Student: The target is an XRE family transcriptional regulator from Euryarchaeota: MGLKSPCEEVALKVLPMIRGELARELVERGLSKKEVAEILGVTVAAISQYTKGKRGVLKDERIRENIKDLAEEIVSGKIKGDDLSRKICEICGMIRKNAEQS

The starting antibody Fv is: VH: QVQLVQSGAEVKKPGSSVKVSCKASGGEKKPPQSSWVRQAPGQGLEWMGRIEFGGGTANYAQKFQGRVTITADKSTSTAYMELSSLRSEDTAVYYCARDKLSARSLALYLDYWGQGTLVTVSS VL: DIQMTQSPSSVSASVGDRVTITCRASQGIKDYLAWYQQTPGKAPKLLIYAASTLQSGVPSRFSGSGSGTDFTLTISSLQPEDFATYYCQQQYDGISTFGPGTKVDIK

The two are predicted to dock like this:
Amino acid sequence: MGLKSPCEEVALKVLPMIRGELARELVERGLSKKEVAEILGVTVAAISQYTKGKRGVLKDERIRENIKDLAEEIVSGKIKGDDLSRKICEICGMIRKNAEQS
Amino acid sequence: QVQLVQSGAEVKKPGSSVKVSCKASGGEKKPPQSSWVRQAPGQGLEWMGRIEFGGGTANYAQKFQGRVTITADKSTSTAYMELSSLRSEDTAVYYCARDKLSARSLALYLDYWGQGTLVTVSS
Amino acid sequence: DIQMTQSPSSVSASVGDRVTITCRASQGIKDYLAWYQQTPGKAPKLLIYAASTLQSGVPSRFSGSGSGTDFTLTISSLQPEDFATYYCQQQYDGISTFGPGTKVDIK
């Protein structure tokens, strides 16, 4: 298939960036890399790559602030486990909307 | 092993303030956040609020909003709880406890507790 | 804030007895409930979190069940060290509350 859905294309390109920024924020807030890997559904090796700045670097400051807020909500108990995917999807949606308006 | 060590007992007059410290020590990592819980003599546990060490954000139970301030100093791994406008009913043992986050459920629970600090408010 | 109640407020029991304590939340909290044990003069000790997950080092005679609004702590065969006060705690929305406690006394 030569076409991908807008959600699928954004997820393939952008989701590693969101996970990377979120991983850096969670590790900075004192979670172990193993704990963060479990939360994000990735490997500990991936977390190590994200925290070294080798992958998932977001440039948009407003998006980074939203991810920082999400990390704070997670460690403060304001996010339920089944709501995390929804919150990440909301951030993906903000990135897609910004791209459509450029 | 993480230990939470609290400051010593205090006697205070009504209308004054008290500031209790809670230092994390003995572990390889700073706790990501801690809660404050009090217990009046012969009474149950009462959650007061929580501070997240990395971001400095505090959340308070409605009953204590406006009277309690919870802060943290990450350079010394110490959290503080300050309760103002003290009344005799604020006489209690004040505990700090570590909030641990379950990665699977994102549920919080208090897995390590400090020894408690008795605050007595009397005229 | 979410209100928690516990039943009974106290129970007299003998070593070997099965003891059941209930906890009720004023609204649905899914499984975001923990149970603590407190002996006199000591800080509370975590027994169970996520409604039914036993904390490391806690004897298997302790078990928890429930979800939503109704929760139960069970001690299958009471031991001398189990005479204490038991508290439930919810942390569903970032603001926590404890139940009023259930005292388990020797009969």

Tutor: All structures and binding changes here are computed predictions, with no measurement to confirm them.

Student: Numbering each chain sequentially, heavy-chain Leu101 rests against target Leu31 and Ile74. Assume threonine takes its place. Is binding predicted to drop?

Tutor: Yes, and no reliable pose emerges. Threonine is probably too short and polar for this hydrophobic patch.

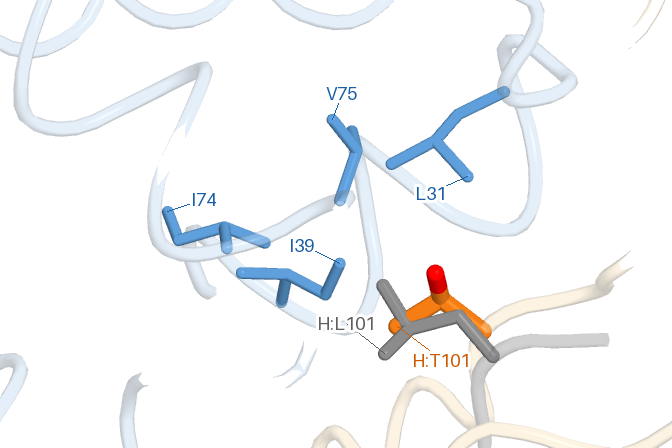
Threonine in place of heavy-chain Leu101 near target Leu31 and Ile74, with the old side chain gray, the new orange and the target blue. These views use one predicted model apiece and draw its polar contacts as dashes; a bond that most other predictions lack is treated as absent in the text.

Student: Heavy-chain Lys29 grazes target Ser32, and heavy-chain Gln33 hydrogen-bonds to target Val75's backbone. Which way would phenylalanine in place of Lys29, with leucine in place of Gln33, move predicted binding?

Tutor: Downward, with the pose uncertain. Leucine's side chain cannot hydrogen-bond, though either substitution could be responsible.

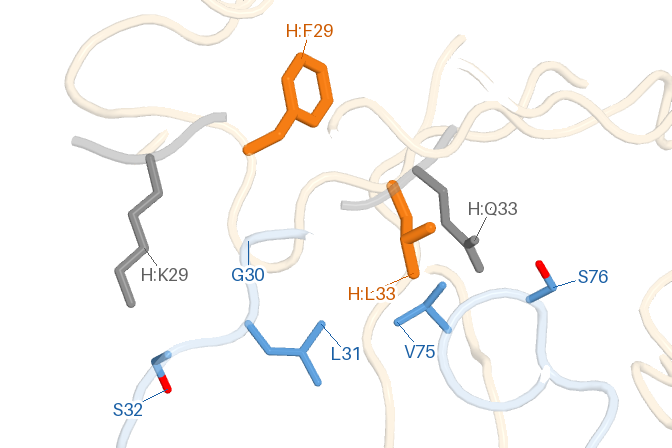
Heavy-chain Phe29 and Leu33 near target Ser32 and Val75.

Student: Heavy-chain Leu106 nestles among target Ile39, Ile79, Lys80, Gly81 and Leu84. With aspartate there and arginine in place of heavy-chain Gln33, is the variant expected to bind worse?

Tutor: Yes, far worse, without a dependable pose. Burying a charge in that greasy pocket is probably costly, and arginine may contribute.

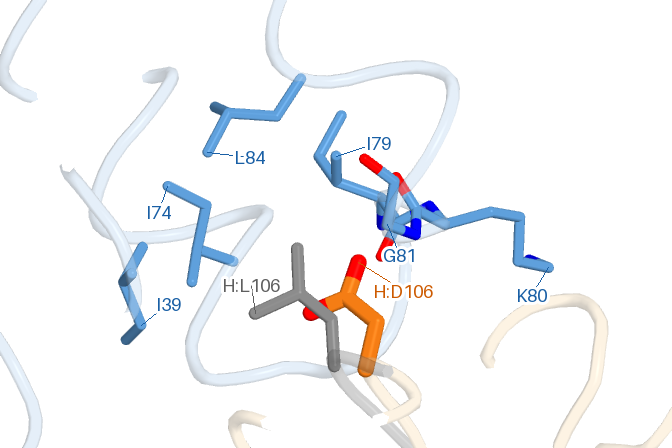
Aspartate at heavy-chain 106, overlaid on the baseline pose near target Ile39, Ile79 and Leu84.

Student: Heavy-chain Ser34 has no steady contact, and light-chain Gln91 brushes target Gly77. Is the predicted effect of isoleucine in place of Ser34 and tyrosine in place of Gln91 positive, negative or null?

Tutor: Negative, and the pose is unresolved. Such sparse contacts don't explain why.

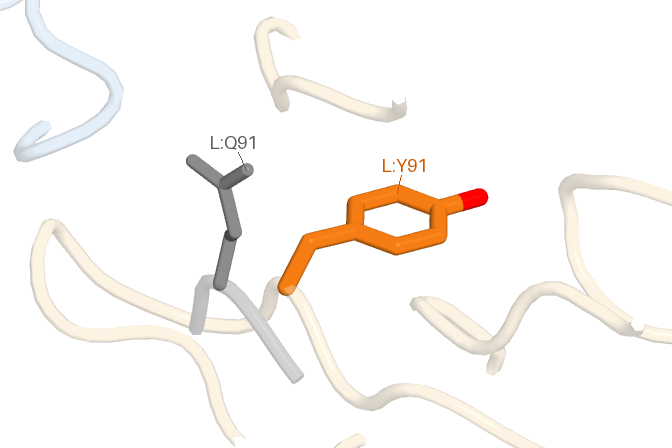
Tyrosine in place of light-chain Gln91, with no target residue close enough to show.

Student: Light-chain Lys30 forms a salt bridge with target Asp82. Assume leucine replaces it, and isoleucine replaces heavy-chain Leu106 in its pocket. Is binding predicted to drop?

Tutor: Yes, with no settled pose. The charge pair is forfeited, and isoleucine's different branching may fit poorly.

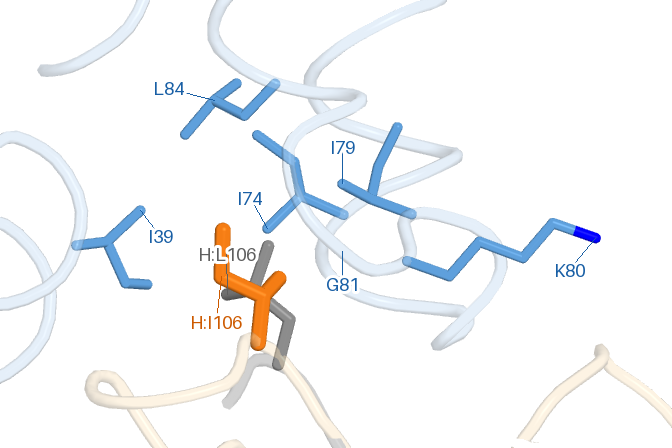
Isoleucine at heavy-chain 106 among target Ile39, Ile79 and Leu84.

Student: Heavy-chain Arg50 skims target Ser76, while heavy-chain Glu52 pairs with target Arg29 and touches target Val75. Where would isoleucine in place of Arg50 and valine in place of Glu52 move predicted binding?

Tutor: Downward, leaving the pose in doubt. Valine may be too short, or Arg50 may support the surrounding loops.

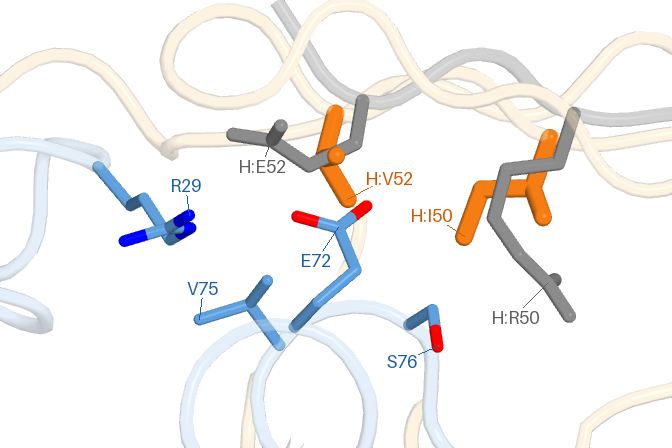
Heavy-chain Ile50 and Val52 near target Arg29, Val75 and Ser76.

Student: With tyrosine in place of heavy-chain Leu101, against target Leu31 and Ile74, is the variant expected to bind worse?

Tutor: Yes, and it cannot be placed reliably. Since threonine also loses ground, the patch seems to favor leucine's size and nonpolar character.

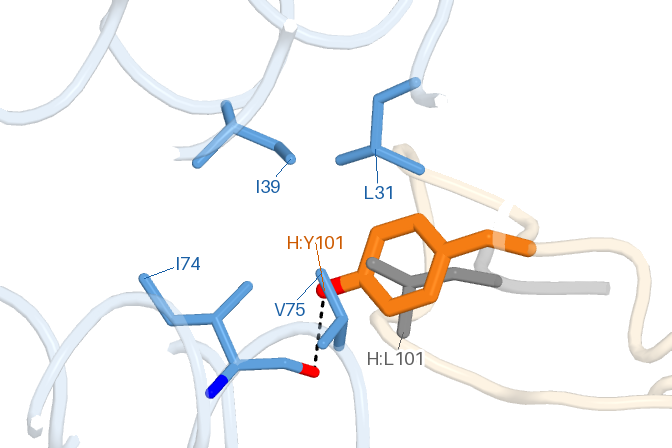
Tyrosine at heavy-chain 101 near target Leu31 and Ile74.

Student: Heavy-chain Gly55 lightly touches target Arg29, and light-chain Gly94 makes a backbone hydrogen bond with target Gly77. What is the predicted effect of leucine in place of both?

Tutor: Negative, with no trustworthy pose. Either site may lack room or need a conformation that leucine disfavors.

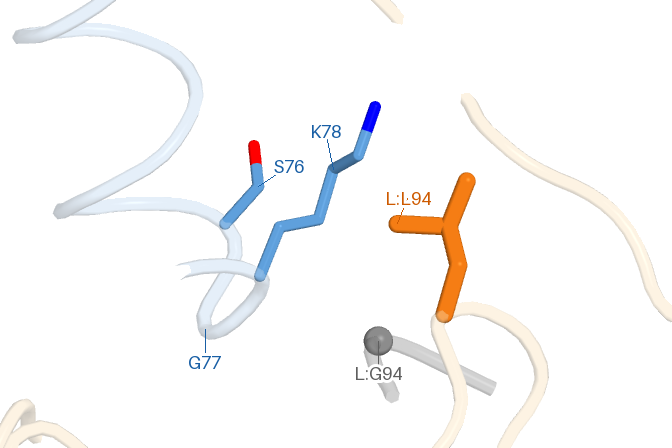
Leucine at light-chain 94 near target Ser76, Gly77 and Lys78.

Student: Heavy-chain Pro32 grazes target Arg29 and Leu31, and heavy-chain Gly54 grazes that same arginine. Assume isoleucine in place of Pro32 and tyrosine in place of Gly54. Is binding predicted to drop?

Tutor: No, it's predicted to rise, and this becomes the baseline. Ile32 lies against target Gly30 and Leu31, and Tyr54 against target Glu28 and Arg29. Together they probably fill unused space. Elsewhere, heavy-chain Lys29 forms a salt bridge with target Glu35, which heavy-chain Ala103 now touches, and light-chain Asp93 pairs with target Lys80. Heavy-chain Ser105 loses its backbone bond to target Gly81.

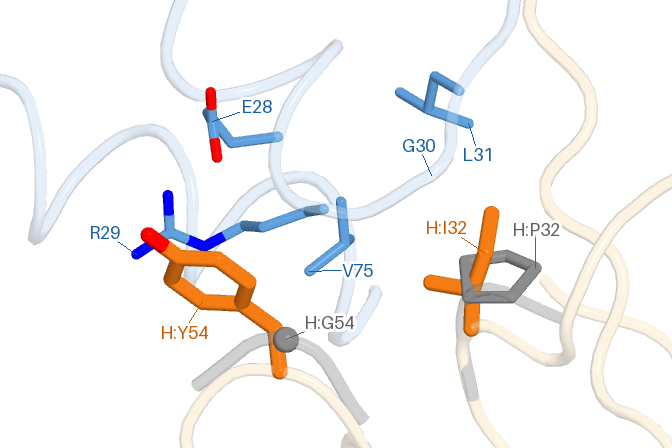
Heavy-chain Ile32 and Tyr54 beside target Glu28, Arg29, Gly30 and Leu31.

Student: Heavy-chain Leu106 now contacts target Ile39, Gly81 and Leu84. Which way would proline in its place move predicted binding?

Tutor: Sharply downward, with no clear pose. Proline probably underfills the pocket and may distort the loop.

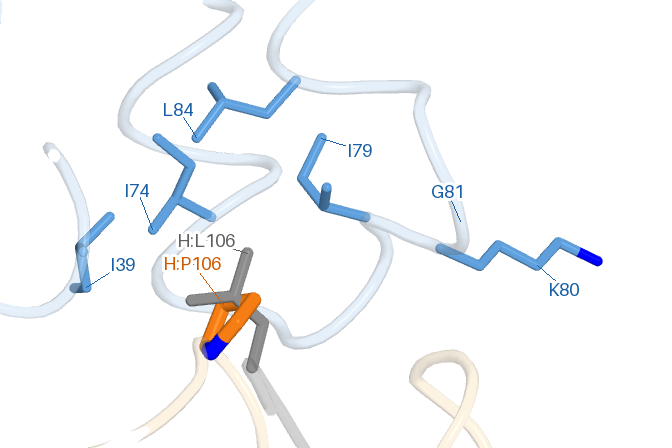
Proline at heavy-chain 106 near target Ile39, Gly81 and Leu84.

Student: Heavy-chain Glu52 still pairs with target Arg29 and touches target Val75, while lying near target Glu72. With leucine in its place, is the variant expected to bind worse?

Tutor: No, better, so Leu52 joins the baseline. It packs against target Glu72 and Val75. Relieving repulsion between the glutamates while keeping enough reach apparently outweighs the lost salt bridge. Light-chain Asp93 and Gly94 also lose their bonds to target Lys80 and Gly77, respectively.

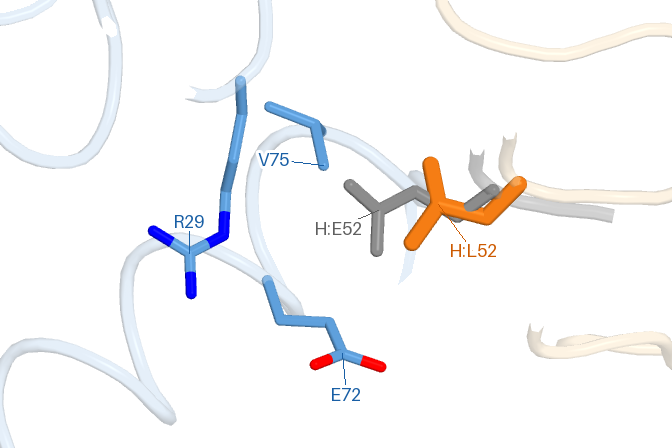
Leucine at heavy-chain 52 near target Arg29, Glu72 and Val75.

Student: Heavy-chain Ser105 brushes target Gly81, and heavy-chain Leu108 lies on target Ser76 and Gly77. What is the predicted effect of tyrosine in place of both?

Tutor: Strongly negative, and the pose is uncertain. A bulky ring may crowd the close approach to the target.

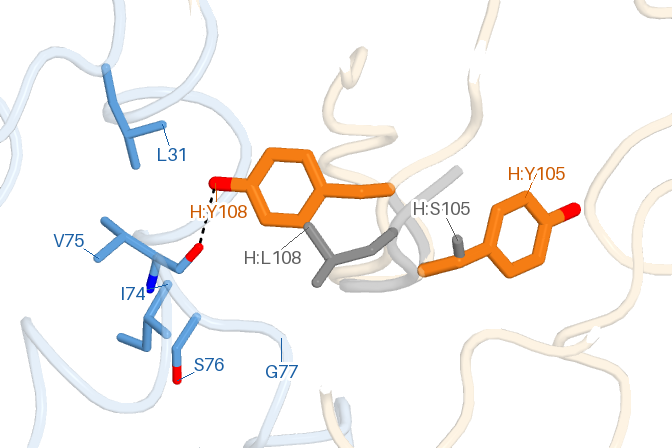
Heavy-chain Tyr105 and Tyr108 with target Val75, Ser76 and Gly77.

Student: Heavy-chain Arg104 forms a salt bridge with target Glu38. Assume tyrosine takes its place. Is binding predicted to drop?

Tutor: Yes, steeply, without a reliable pose. Losing the positive charge beside this acidic helix is a likely cause.

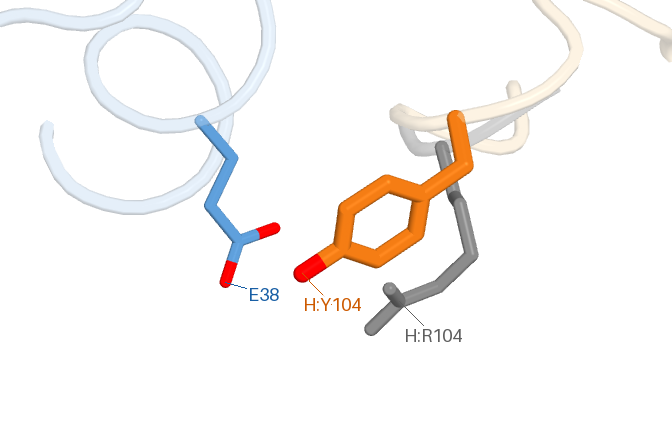
Tyrosine at heavy-chain 104 near target Glu38.

Student: Heavy-chain Leu52 touches target Glu72 and Val75, and heavy-chain Leu108 covers target Ser76 and Gly77. Where would phenylalanine in place of Leu52 and glutamate in place of Leu108 move predicted binding?

Tutor: Far downward, with no settled pose. The ring may be too large, or the charge unwelcome against the target's backbone.

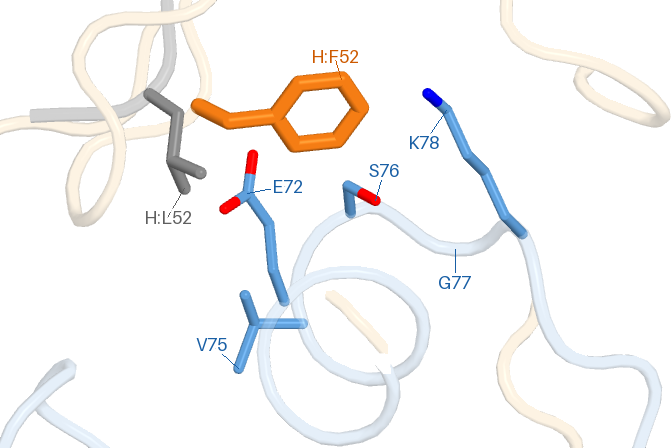
Phenylalanine at heavy-chain 52, overlaid on the baseline pose near target Glu72 and Val75.

Student: With glutamine in place of that same Leu52, and phenylalanine in place of heavy-chain Ser105 at the edge of target Gly81, is the variant expected to bind worse?

Tutor: No, about equally, and the baseline stays. Gln52 hydrogen-bonds to target Glu72 and Ser76, perhaps making up for leucine's packing. Phe105 has no steady contact. Tolerance of this ring hints that Tyr108 was the greater problem in the double-tyrosine round.

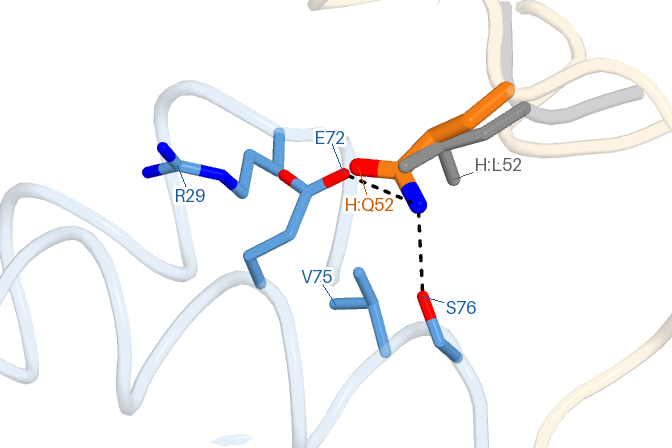
Glutamine at heavy-chain 52 near target Glu72, Val75 and Ser76.

Student: Neither heavy-chain Gly55 nor light-chain Ile95 steadily contacts the target now. Is the predicted effect of serine in place of Gly55 and proline in place of Ile95 positive, negative or null?

Tutor: Positive, and both enter the baseline. Ser55 hydrogen-bonds to target Glu72, plausibly fitting where leucine was too bulky. Pro95 makes no steady contact but might stiffen its loop, so the credit cannot be divided.

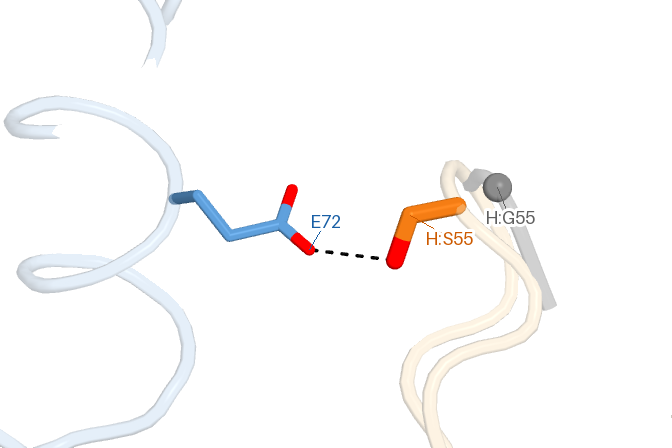
Serine at heavy-chain 55 beside target Glu72.

Student: Heavy-chain Ala103 touches target Glu35, Glu38 and Ile39, while heavy-chain Ser34 still has no steady contact. Assume proline in place of Ala103 and isoleucine in place of Ser34. Is binding predicted to drop?

Tutor: No, it's predicted to stay about level, so neither is kept. Pro103 retains target Glu35 and Glu38 but loses Ile39. Ile34 makes no steady contact and seems tolerated, which casts suspicion on light-chain Tyr91 in their earlier pairing, although the baseline differed.

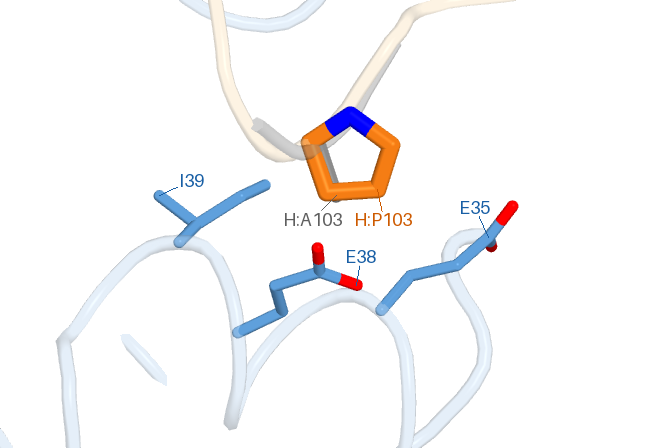
Proline at heavy-chain 103 near target Glu35, Glu38 and Ile39.

Student: Which design is best overall?

Tutor: The one carrying heavy-chain Ile32, Leu52, Tyr54 and Ser55 with light-chain Pro95. It is predicted to bind far better than the start, with a confidently modelled interface: VH: QVQLVQSGAEVKKPGSSVKVSCKASGGEKKPIQSSWVRQAPGQGLEWMGRILFYSGTANYAQKFQGRVTITADKSTSTAYMELSSLRSEDTAVYYCARDKLSARSLALYLDYWGQGTLVTVSS VL: DIQMTQSPSSVSASVGDRVTITCRASQGIKDYLAWYQQTPGKAPKLLIYAASTLQSGVPSRFSGSGSGTDFTLTISSLQPEDFATYYCQQQYDGPSTFGPGTKVDIK

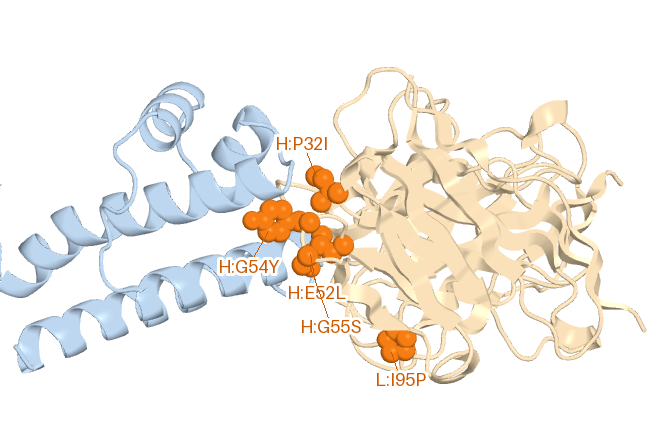
The final complex, with the target pale blue, the binder pale orange and the changed side chains as orange spheres.

Student: What does this target want from a binder?

Tutor: The predictions favor leucines at heavy-chain 101, against target Leu31 and Ile74; at 106, in the pocket of target Ile39, Ile79 and Leu84; and at 108, over target Ser76 and Gly77. Heavy-chain Ile32 and Tyr54 extend the packing across target Glu28 to Leu31. Near target Glu72, they favor a medium-sized, uncharged side chain at heavy-chain 52 and a small hydrogen-bond donor at 55.

They also favor keeping positive charges: heavy-chain Lys100 for target Glu35, light-chain Lys30 for target Asp82, and heavy-chain Arg104, although its bridge to target Glu38 is not evident in the final model. Heavy-chain Gln33 and Ser105 bond to the target's backbone at Val75 and Gly81, while light-chain Tyr32 and Tyr92 hold target Lys80 and Gly81.

They disfavor an acid beside target Glu72, charge or proline in the hydrophobic pocket, and resizing heavy-chain Leu101. Bulk or charge at heavy-chain 108 also looks risky, though that evidence comes only from paired substitutions.